User: An arginine stands at the edge of a largely hydrophobic site on the twitching motility protein PilT, from Alphaproteobacteria. How does an 84-residue minibinder meet this surface?

The target sequence: MTVLRQQDDIAISAATLTKMLIVAGQRGIAAEAETPIAGLDVEIVPVTPASARRAAAAYARWGKGAHPASLNFGDCFAYELARRRDCPLLFVGGDFAQTDVMPAL

The starting binder: MSESFERRIRIRLDSGDTVVEAEIPIRVTRRPGRPWQVKINIIERRRNGEVEREEVFSRPREEPPSESEIRAAALAALQKLFSQ

Computed backbone of the complex, before any changes:
């Protein structure tokens, strides 16, 4: 569960949005999910070739099998974005706490 | 002299789920002599009338949360709701 906070704005990676919509679809609520997400005025940050490479590097450093933080594929996009923008990451659970991201909230 | 603020997200689940409505209350409270508290819950109402409540997040703070922090918390709670 990962959301970046920058000043008075919030952002998530497009990869995070993708995961949210996939999981909502598995519950049969993909259409219902769109309105509340839009209502939060969140920036959706595209994945680019450069950000993809940085996410892969994050996995090599903090990923499952490489580090106790054990970040999964999706986590690495949130990590990369938080570090690139040097902004706090809101997360629940212990995985990101074992990385060098600044916690939000 | 307690203070509180609440933002609530409501989702109707008309698409065949056993849960027909979900709510995400985000409560920001301050009691005298205590730090601010930010609490996020997920409330799910089922077709059979059962209501389930889960506390997702509860954290004390020295200063009140900003609007962006509240929105971030709301989005994080949505992520959790969808994965259930």
């Amino acid at each position: 569960m990962t959301v970046l906070r920058q000043q008075d704005d919030i952002a998530i990676s497009a990869a995070t949005l993708t995961k949210m919509l996939i999981v909502a679809g598995q519950r049969g609520i993909a259409a219902e999910a769109e309105t509340p997400i839009a209502g939060l005025d969140v920036e959706i940050v595209p994945v680019t070739p450069a950000s993809a490479r940085r996410a892969a590097a994050a996995y090599a450093r903090w990923g499952k099998g490489a580090h106790p933080a054990s970040l999964n594929f999706g986590d690495c996009f949130a990590y990369e974005l938080a570090r690139r923008r040097d902004c706090p990451l809101l997360f629940v659970g212990g995985d990101f706490a074992q990385t060098d991201v600044m916690p939000a909230l | 002299m307690s203070e509180s603020f609440e933002r609530r997200i409501r989702i109707r689940l008309d698409s065949g789920d056993t849960v027909v409505e979900a709510e995400i209350p985000i409560r920001v409270t301050r009691r005298p002599g205590r730090p601010w508290q930010v609490k996020i819950n997920i409330i799910e109402r089922r077709r059979n009338g059962e209501v389930e409540r889960e506390e997702v997040f509860s954290r004390p703070r020295e200063e009140p949360p900003s609007e962006s922090e509240i929105r971030a918390a709301a989005l994080a709670a949505l992520q959790k709701l969808f994965s259930q």

Advisor: That is the target's Arg27, which forms salt bridges with the binder's Asp17 and Glu44. The binder's helix lays Leu75, Leu78 and Phe82 across a patch that includes target Met20, Ile37 and Leu40. A binder loop reaches target Glu32, and the fourth strand meets target Leu105. All structures and changes in binding here are computed, not measured.

User: What does Val56Gly + Ala77Asp do to the binder?

Advisor: It is expected to reduce affinity sharply, and no reliable complex emerges. Strand residue Val56 only grazes target Val92 in the parent sequence, and helix residue Ala77 has no steady partner, so contacts explain little. A flexible glycine or a new charge may unsettle the binder's own fold.

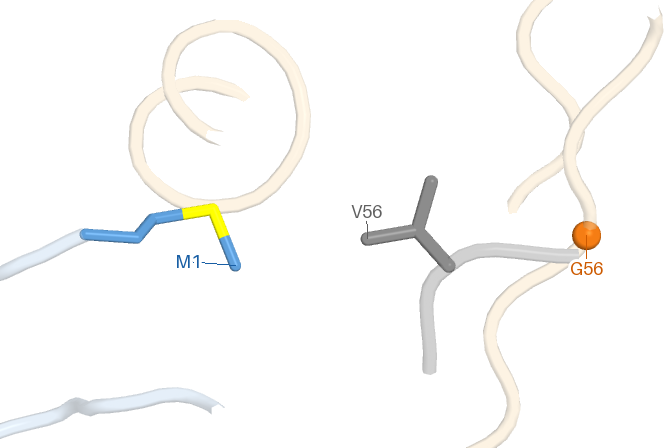
Val56Gly near target Met1, overlaid on the parent's pose, with the old side chain gray, the new one orange and target residues blue. Only one of the repeated predictions is pictured each time, with dashes for its possible hydrogen bonds; only those that persist from model to model count as bonds in the text.

User: And Ser15Gln + Arg59Gly?

Advisor: This mutant underperforms in silico. Loop residue Ser15 hydrogen-bonds to target Glu32, whereas the longer glutamine merely brushes that area. On the fourth strand, glycine gives up Arg59's hydrogen bond and packing with target Leu105. Binder Phe82 also loses target Ile37. Either substitution could be responsible.

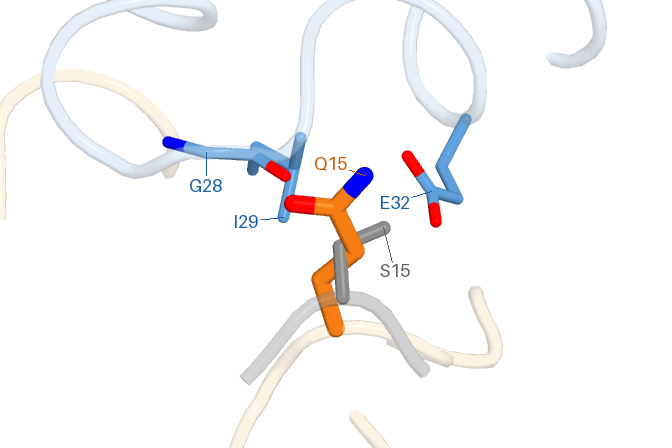
Ser15Gln beside target Gly28, Ile29 and Glu32.

User: How about Arg7Val + Arg59Tyr?

Advisor: The pair underperforms badly in silico, leaving the binding mode uncertain. Arg7, on the first strand, lies loosely against target Gly39 and Leu40, while Arg59 holds target Leu105. Both arginines can reach out to backbone oxygens, and their replacements may lack that ability, but the effects cannot be separated.

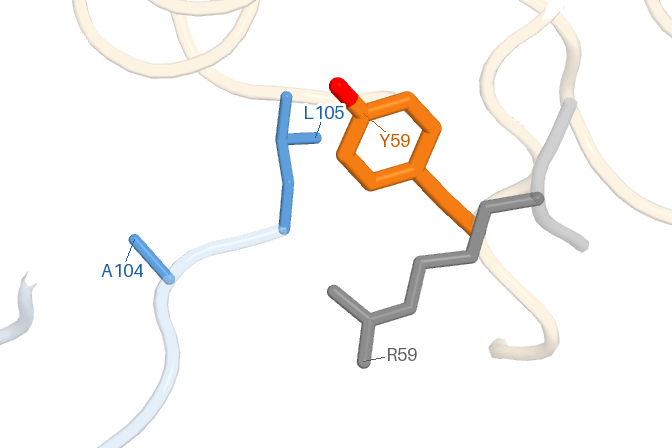
Arg59Tyr overlaid on the parent's pose, near target Ala104 and Leu105.

User: What happens with Val19Leu + Arg71Val?

Advisor: Affinity is expected to fall steeply, with no dependable placement of the binder. Loop residue Val19 hardly reaches target Arg27. Arg71, in the helix, hydrogen-bonds to the backbone of target Asp8, Leu40 and Asp41 and rests against Ile10 and Leu40. Valine cannot make those bonds, so it is the likelier cause.

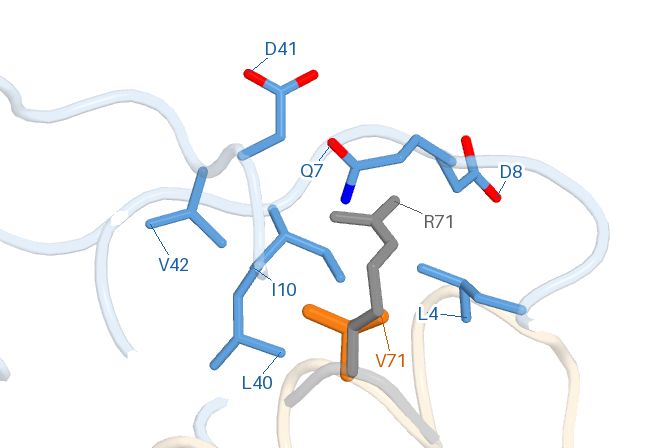
Arg71Val among target Asp8, Ile10, Leu40 and Asp41.

User: What about Ile11Trp + Gln84Glu?

Advisor: It underperforms the parent sequence in silico. On the first strand, tryptophan touches target Pro36 just as isoleucine does, and the terminal glutamate remains as marginal to target Arg27 as glutamine. Elsewhere, binder Asp14 loses its backbone hydrogen bond to target Glu32, Phe82 loses target Ile37, and binder Arg46 nears the like-charged Arg27. The bulky indole may shift the fit.

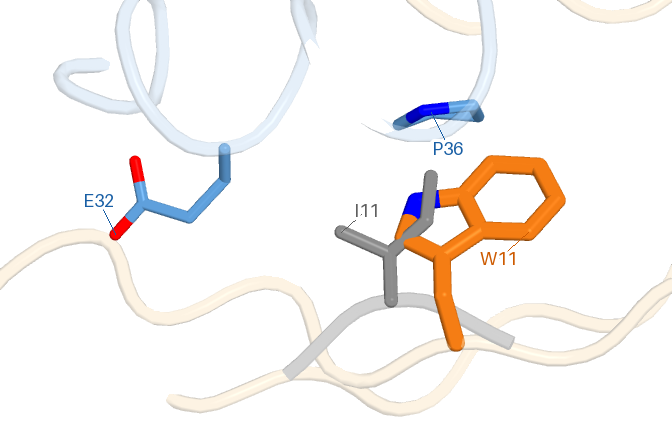
Ile11Trp next to target Glu32 and Pro36.

User: And Leu13Ile + Phe82Asp?

Advisor: A large loss of affinity is expected, and the complex cannot be modelled with confidence. Loop residue Leu13 leans on target Ile29, while Phe82, late in the helix, nestles among target Met20, Ala24, Ile29, Ala33 and Ile37. Burying aspartate there would be costly, which probably outweighs the conservative change at 13.

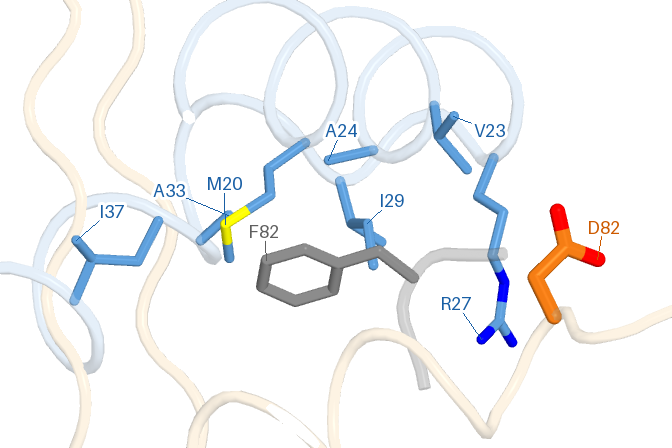
Phe82Asp overlaid on the parent's pose, amid target Met20, Ala24, Ile29, Ala33 and Ile37.

User: How does Gln79His + Lys80Trp fare?

Advisor: It performs about the same in silico, so the parent sequence stays. Histidine keeps Gln79's contact with target Met20, and neither lysine nor tryptophan at helix position 80 engages the target steadily. Nearby, binder Leu13 gains target Pro36 as Ile11 loses it, one of several shifts that seem to cancel.

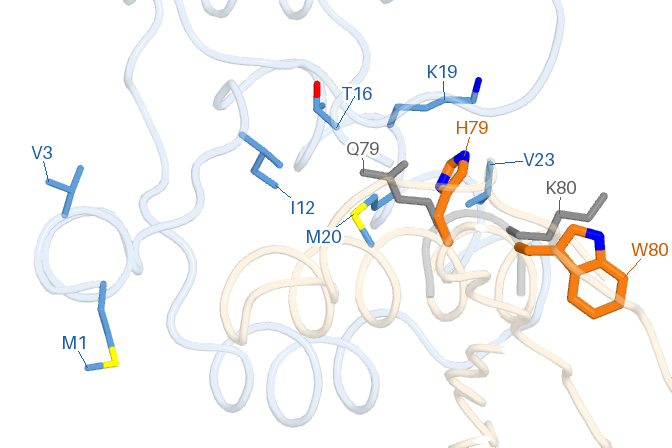
Gln79His + Lys80Trp with target Thr16, Lys19, Met20 and Val23.

User: What comes of Pro65Met + Ser83Tyr?

Advisor: This is expected to reduce affinity greatly, and no trustworthy pose results. Pro65, in the loop before the helix, skims target Leu105, and Ser83 skims target Val23. Such light contacts do not explain the drop. Proline may shape the approach to the helix, or tyrosine may crowd the interface.

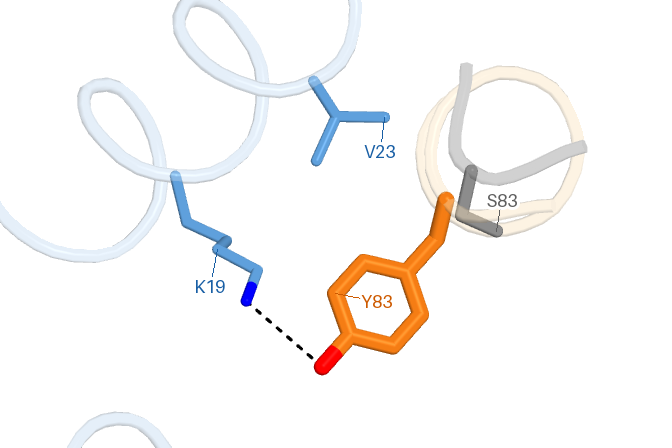
Ser83Tyr near target Lys19 and Val23.

User: And Arg12Gln + Arg71Val?

Advisor: The mutant underperforms by a wide margin in silico. Strand position 12 stays at the fringe of target Glu32 with either residue. Val71 still touches target Ile10 and Leu40, but the backbone hydrogen bonds vanish, and binder Leu75 loses target Ile12 and Met20. Hydrophobic contact alone apparently cannot replace the arginine.

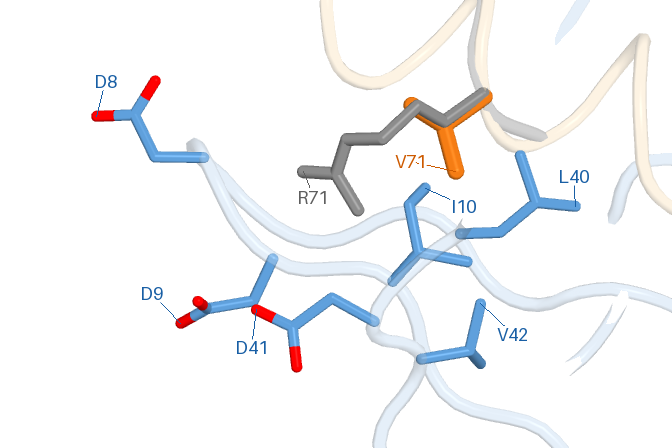
Arg71Val facing target Asp8, Ile10, Leu40 and Asp41.

User: What about Val19Leu + Arg61Lys?

Advisor: Affinity is expected to stay about level, and the parent sequence is kept. Leu19 makes no steady contact where valine grazes target Arg27, and lysine preserves the fourth strand's charge and contact with target Leu105. Since Val19Leu is tolerated here, the earlier Val19Leu + Arg71Val result points more firmly to Arg71Val.

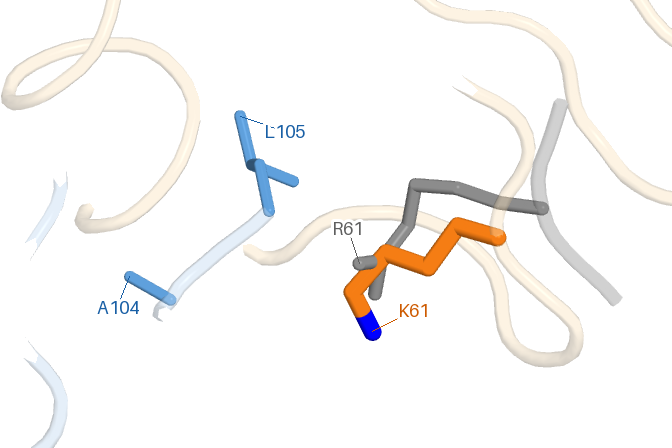
Arg61Lys beside target Ala104 and Leu105.

User: How does Leu13Phe + Ala74Leu do?

Advisor: It outperforms in silico and becomes the parent sequence. Phe13 retains the loop's contact with target Ile29 and extends to Arg27, while Leu74 offers target Leu40 a larger side chain than alanine. Binder Ile9 gains target Pro36, and Phe82 gains target Val23. Fuller hydrophobic coverage plausibly helps, though neither substitution is isolated. Binder Asp14 now sits close to the like-charged target Glu32.

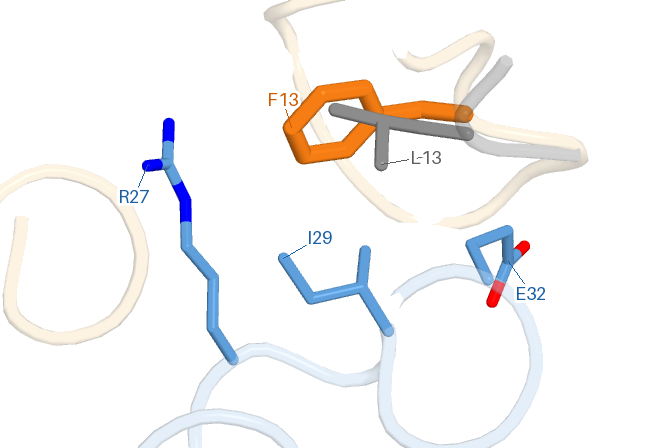
Leu13Phe with target Arg27, Ile29 and Glu32.

User: On that parent, what does Ile9Leu + Val56Thr do?

Advisor: It is expected to reduce affinity. On the first strand, Ile9 spans target Pro36 and Leu40, but leucine reaches only Pro36. Thr56 drops valine's faint contact with target Val92. Target Arg27 also loses both binder Phe13 and its salt bridge to Asp17, suggesting that a small change of shape can spread across the interface.

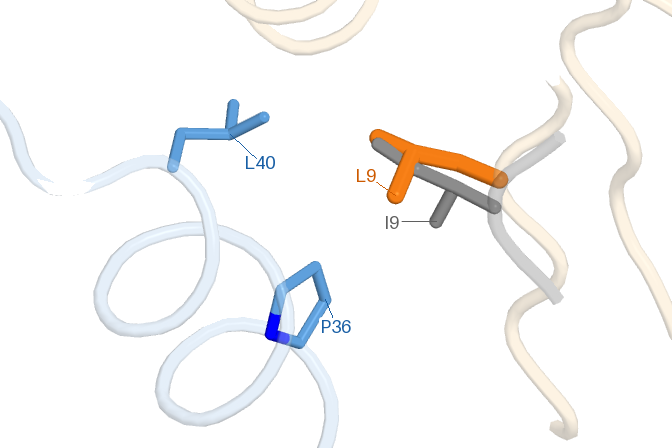
Ile9Leu near target Pro36 and Leu40.

User: And Asp14Asn + Ala73Leu?

Advisor: This pair is expected to enhance affinity, and it is carried forward as the parent sequence. Asn14 keeps the loop's backbone hydrogen bond to target Glu32 and trades charge repulsion for a further hydrogen bond. In the helix, Leu73 settles against target Leu90, which alanine scarcely reaches. Both could contribute. Binder Arg7 now bonds to the backbone of target Gly39, while Arg59 and Arg61 release target Leu105, so those last contacts appear dispensable.

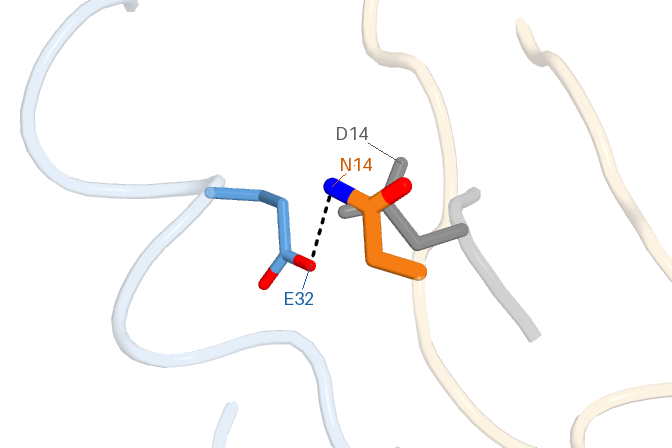
Asp14Asn beside target Glu32.

User: What happens with Ile9Val + Phe57Trp?

Advisor: The mutant underperforms in silico. The shorter valine keeps target Pro36 but loses Leu40, while tryptophan on the fourth strand meets target Leu105 as phenylalanine does. Binder Asp17 loses its salt bridge to target Arg27, and Leu78 loses target Ile37. The echo of Ile9Leu suggests that isoleucine's shape matters, although both mutants carry another substitution.

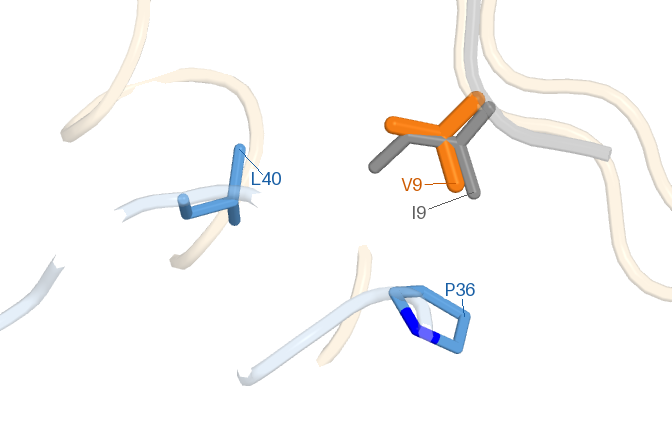
Ile9Val near target Pro36 and Leu40.

User: How about Arg71Phe + Gln79Arg?

Advisor: Expected affinity drops heavily, and the binder finds no convincing position. Phenylalanine offers bulk but cannot reproduce Arg71's hydrogen bonds to the target backbone. Further along the helix, arginine brings a charge to where Gln79 touches target Met20, which may add to the cost.

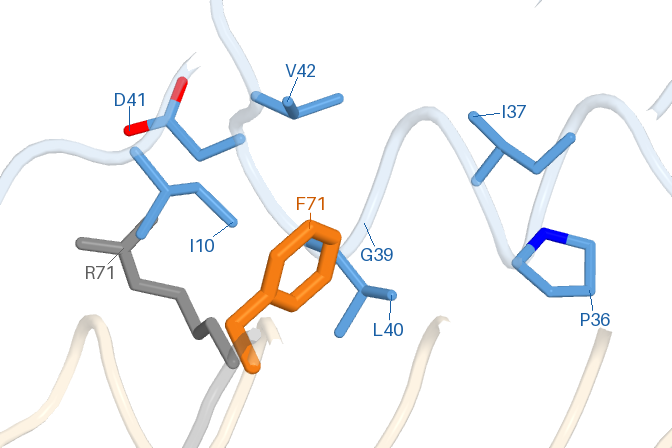
Arg71Phe overlaid on the parent's pose, near target Ile10, Leu40 and Asp41.

User: And Arg71Glu + Leu78Gln?

Advisor: It underperforms severely in silico, without a credible docked structure. Glutamate cannot donate the hydrogen bonds that Arg71 makes, and it brings negative charge toward target Asp8 and Asp41. Glutamine puts a polar group where the helix's Leu78 covers target Pro36 and Ile37. Either might suffice.

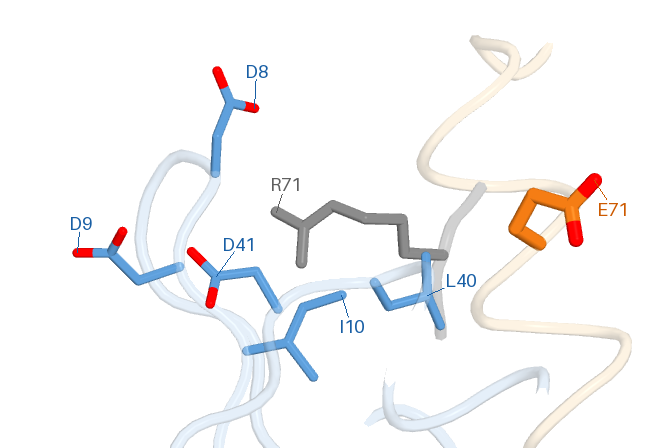
Arg71Glu among target Asp8, Asp9, Ile10, Leu40 and Asp41.

User: What does Phe13Tyr + Gln84Pro give?

Advisor: It is expected to reduce affinity. Tyr13 keeps target Ile29, touches Glu32 and hydrogen-bonds to Arg27 where phenylalanine simply lies against it. The terminal proline also meets Arg27 more fully than glutamine. However, binder Asn14 loses its hydrogen bonds to target Glu32, and Ser15 loses target Gly28. The new contacts may come at the expense of the loop's seating.

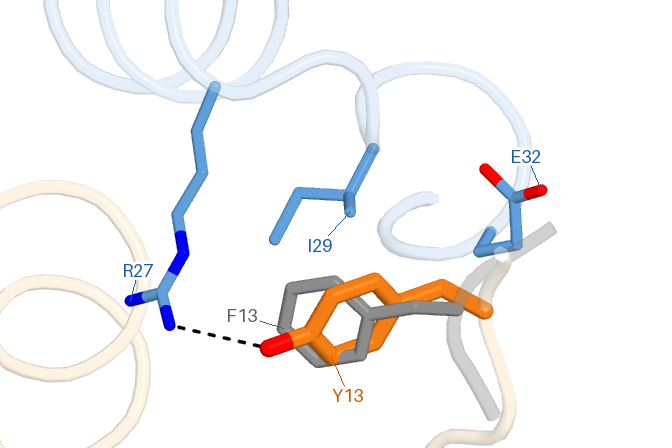
Phe13Tyr with target Arg27, Ile29 and Glu32.

User: And Ser68Arg + Leu73Trp?

Advisor: This mutant underperforms in silico. Early in the helix, Arg68 trades serine's contact with target Asp8 for Ile10 and a salt bridge to Asp9. Trp73 keeps target Leu90 and adds Leu105. Yet binder Arg71 loses its hydrogen bond to the backbone of target Asp8, so the larger residues may disturb a more valuable interaction.

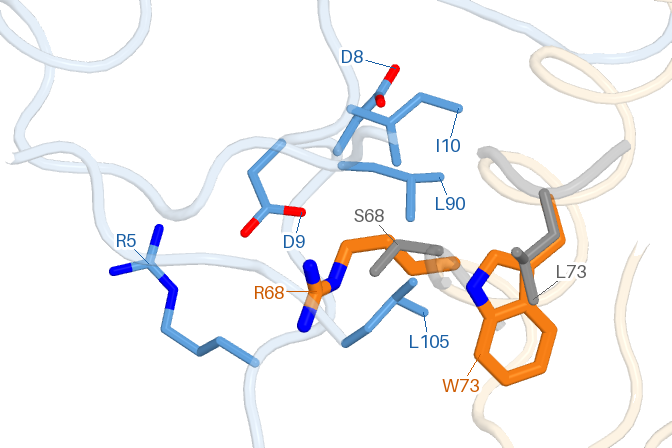
Ser68Arg + Leu73Trp with target Asp8, Asp9, Ile10, Leu90 and Leu105.

User: Which design is best overall?

Advisor: The one carrying Leu13Phe + Asp14Asn + Ala73Leu + Ala74Leu. It far outperforms the starting binder in silico, with a confidently predicted interface.

Its sequence: MSESFERRIRIRFNSGDTVVEAEIPIRVTRRPGRPWQVKINIIERRRNGEVEREEVFSRPREEPPSESEIRALLLAALQKLFSQ

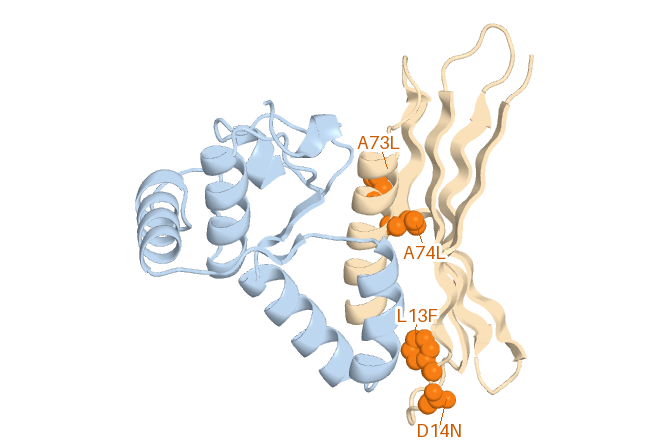
The final complex, with the target pale blue, the binder pale orange and side chains that differ from the start as orange spheres.

User: What does this target want from a binder?

Advisor: The predictions favor a hydrophobic helix face anchored by arginine at binder position 71, which bonds to the backbone of target Asp8, Leu40 and Asp41. They favor leucines at 73, 74, 75 and 78 to cover target Leu90, Leu40, Met20, Pro36 and Ile37, and phenylalanine at 82 for the pocket around target Ala24 and Ile29.

Beside the helix, they favor binder Ile9 across target Pro36 and Leu40, Phe13 against target Arg27 and Ile29, a neutral hydrogen-bonding residue at 14 facing target Glu32, and acidic residues at 17 and 44 for Arg27.

Because the substitutions come in pairs, individual preferences remain inferences. On that footing, the predictions argue against replacing Arg71, putting polar or charged groups at 78 and 82, and adding bulk that gains peripheral contacts while displacing the hydrogen bonds of binder Asn14 or Arg71.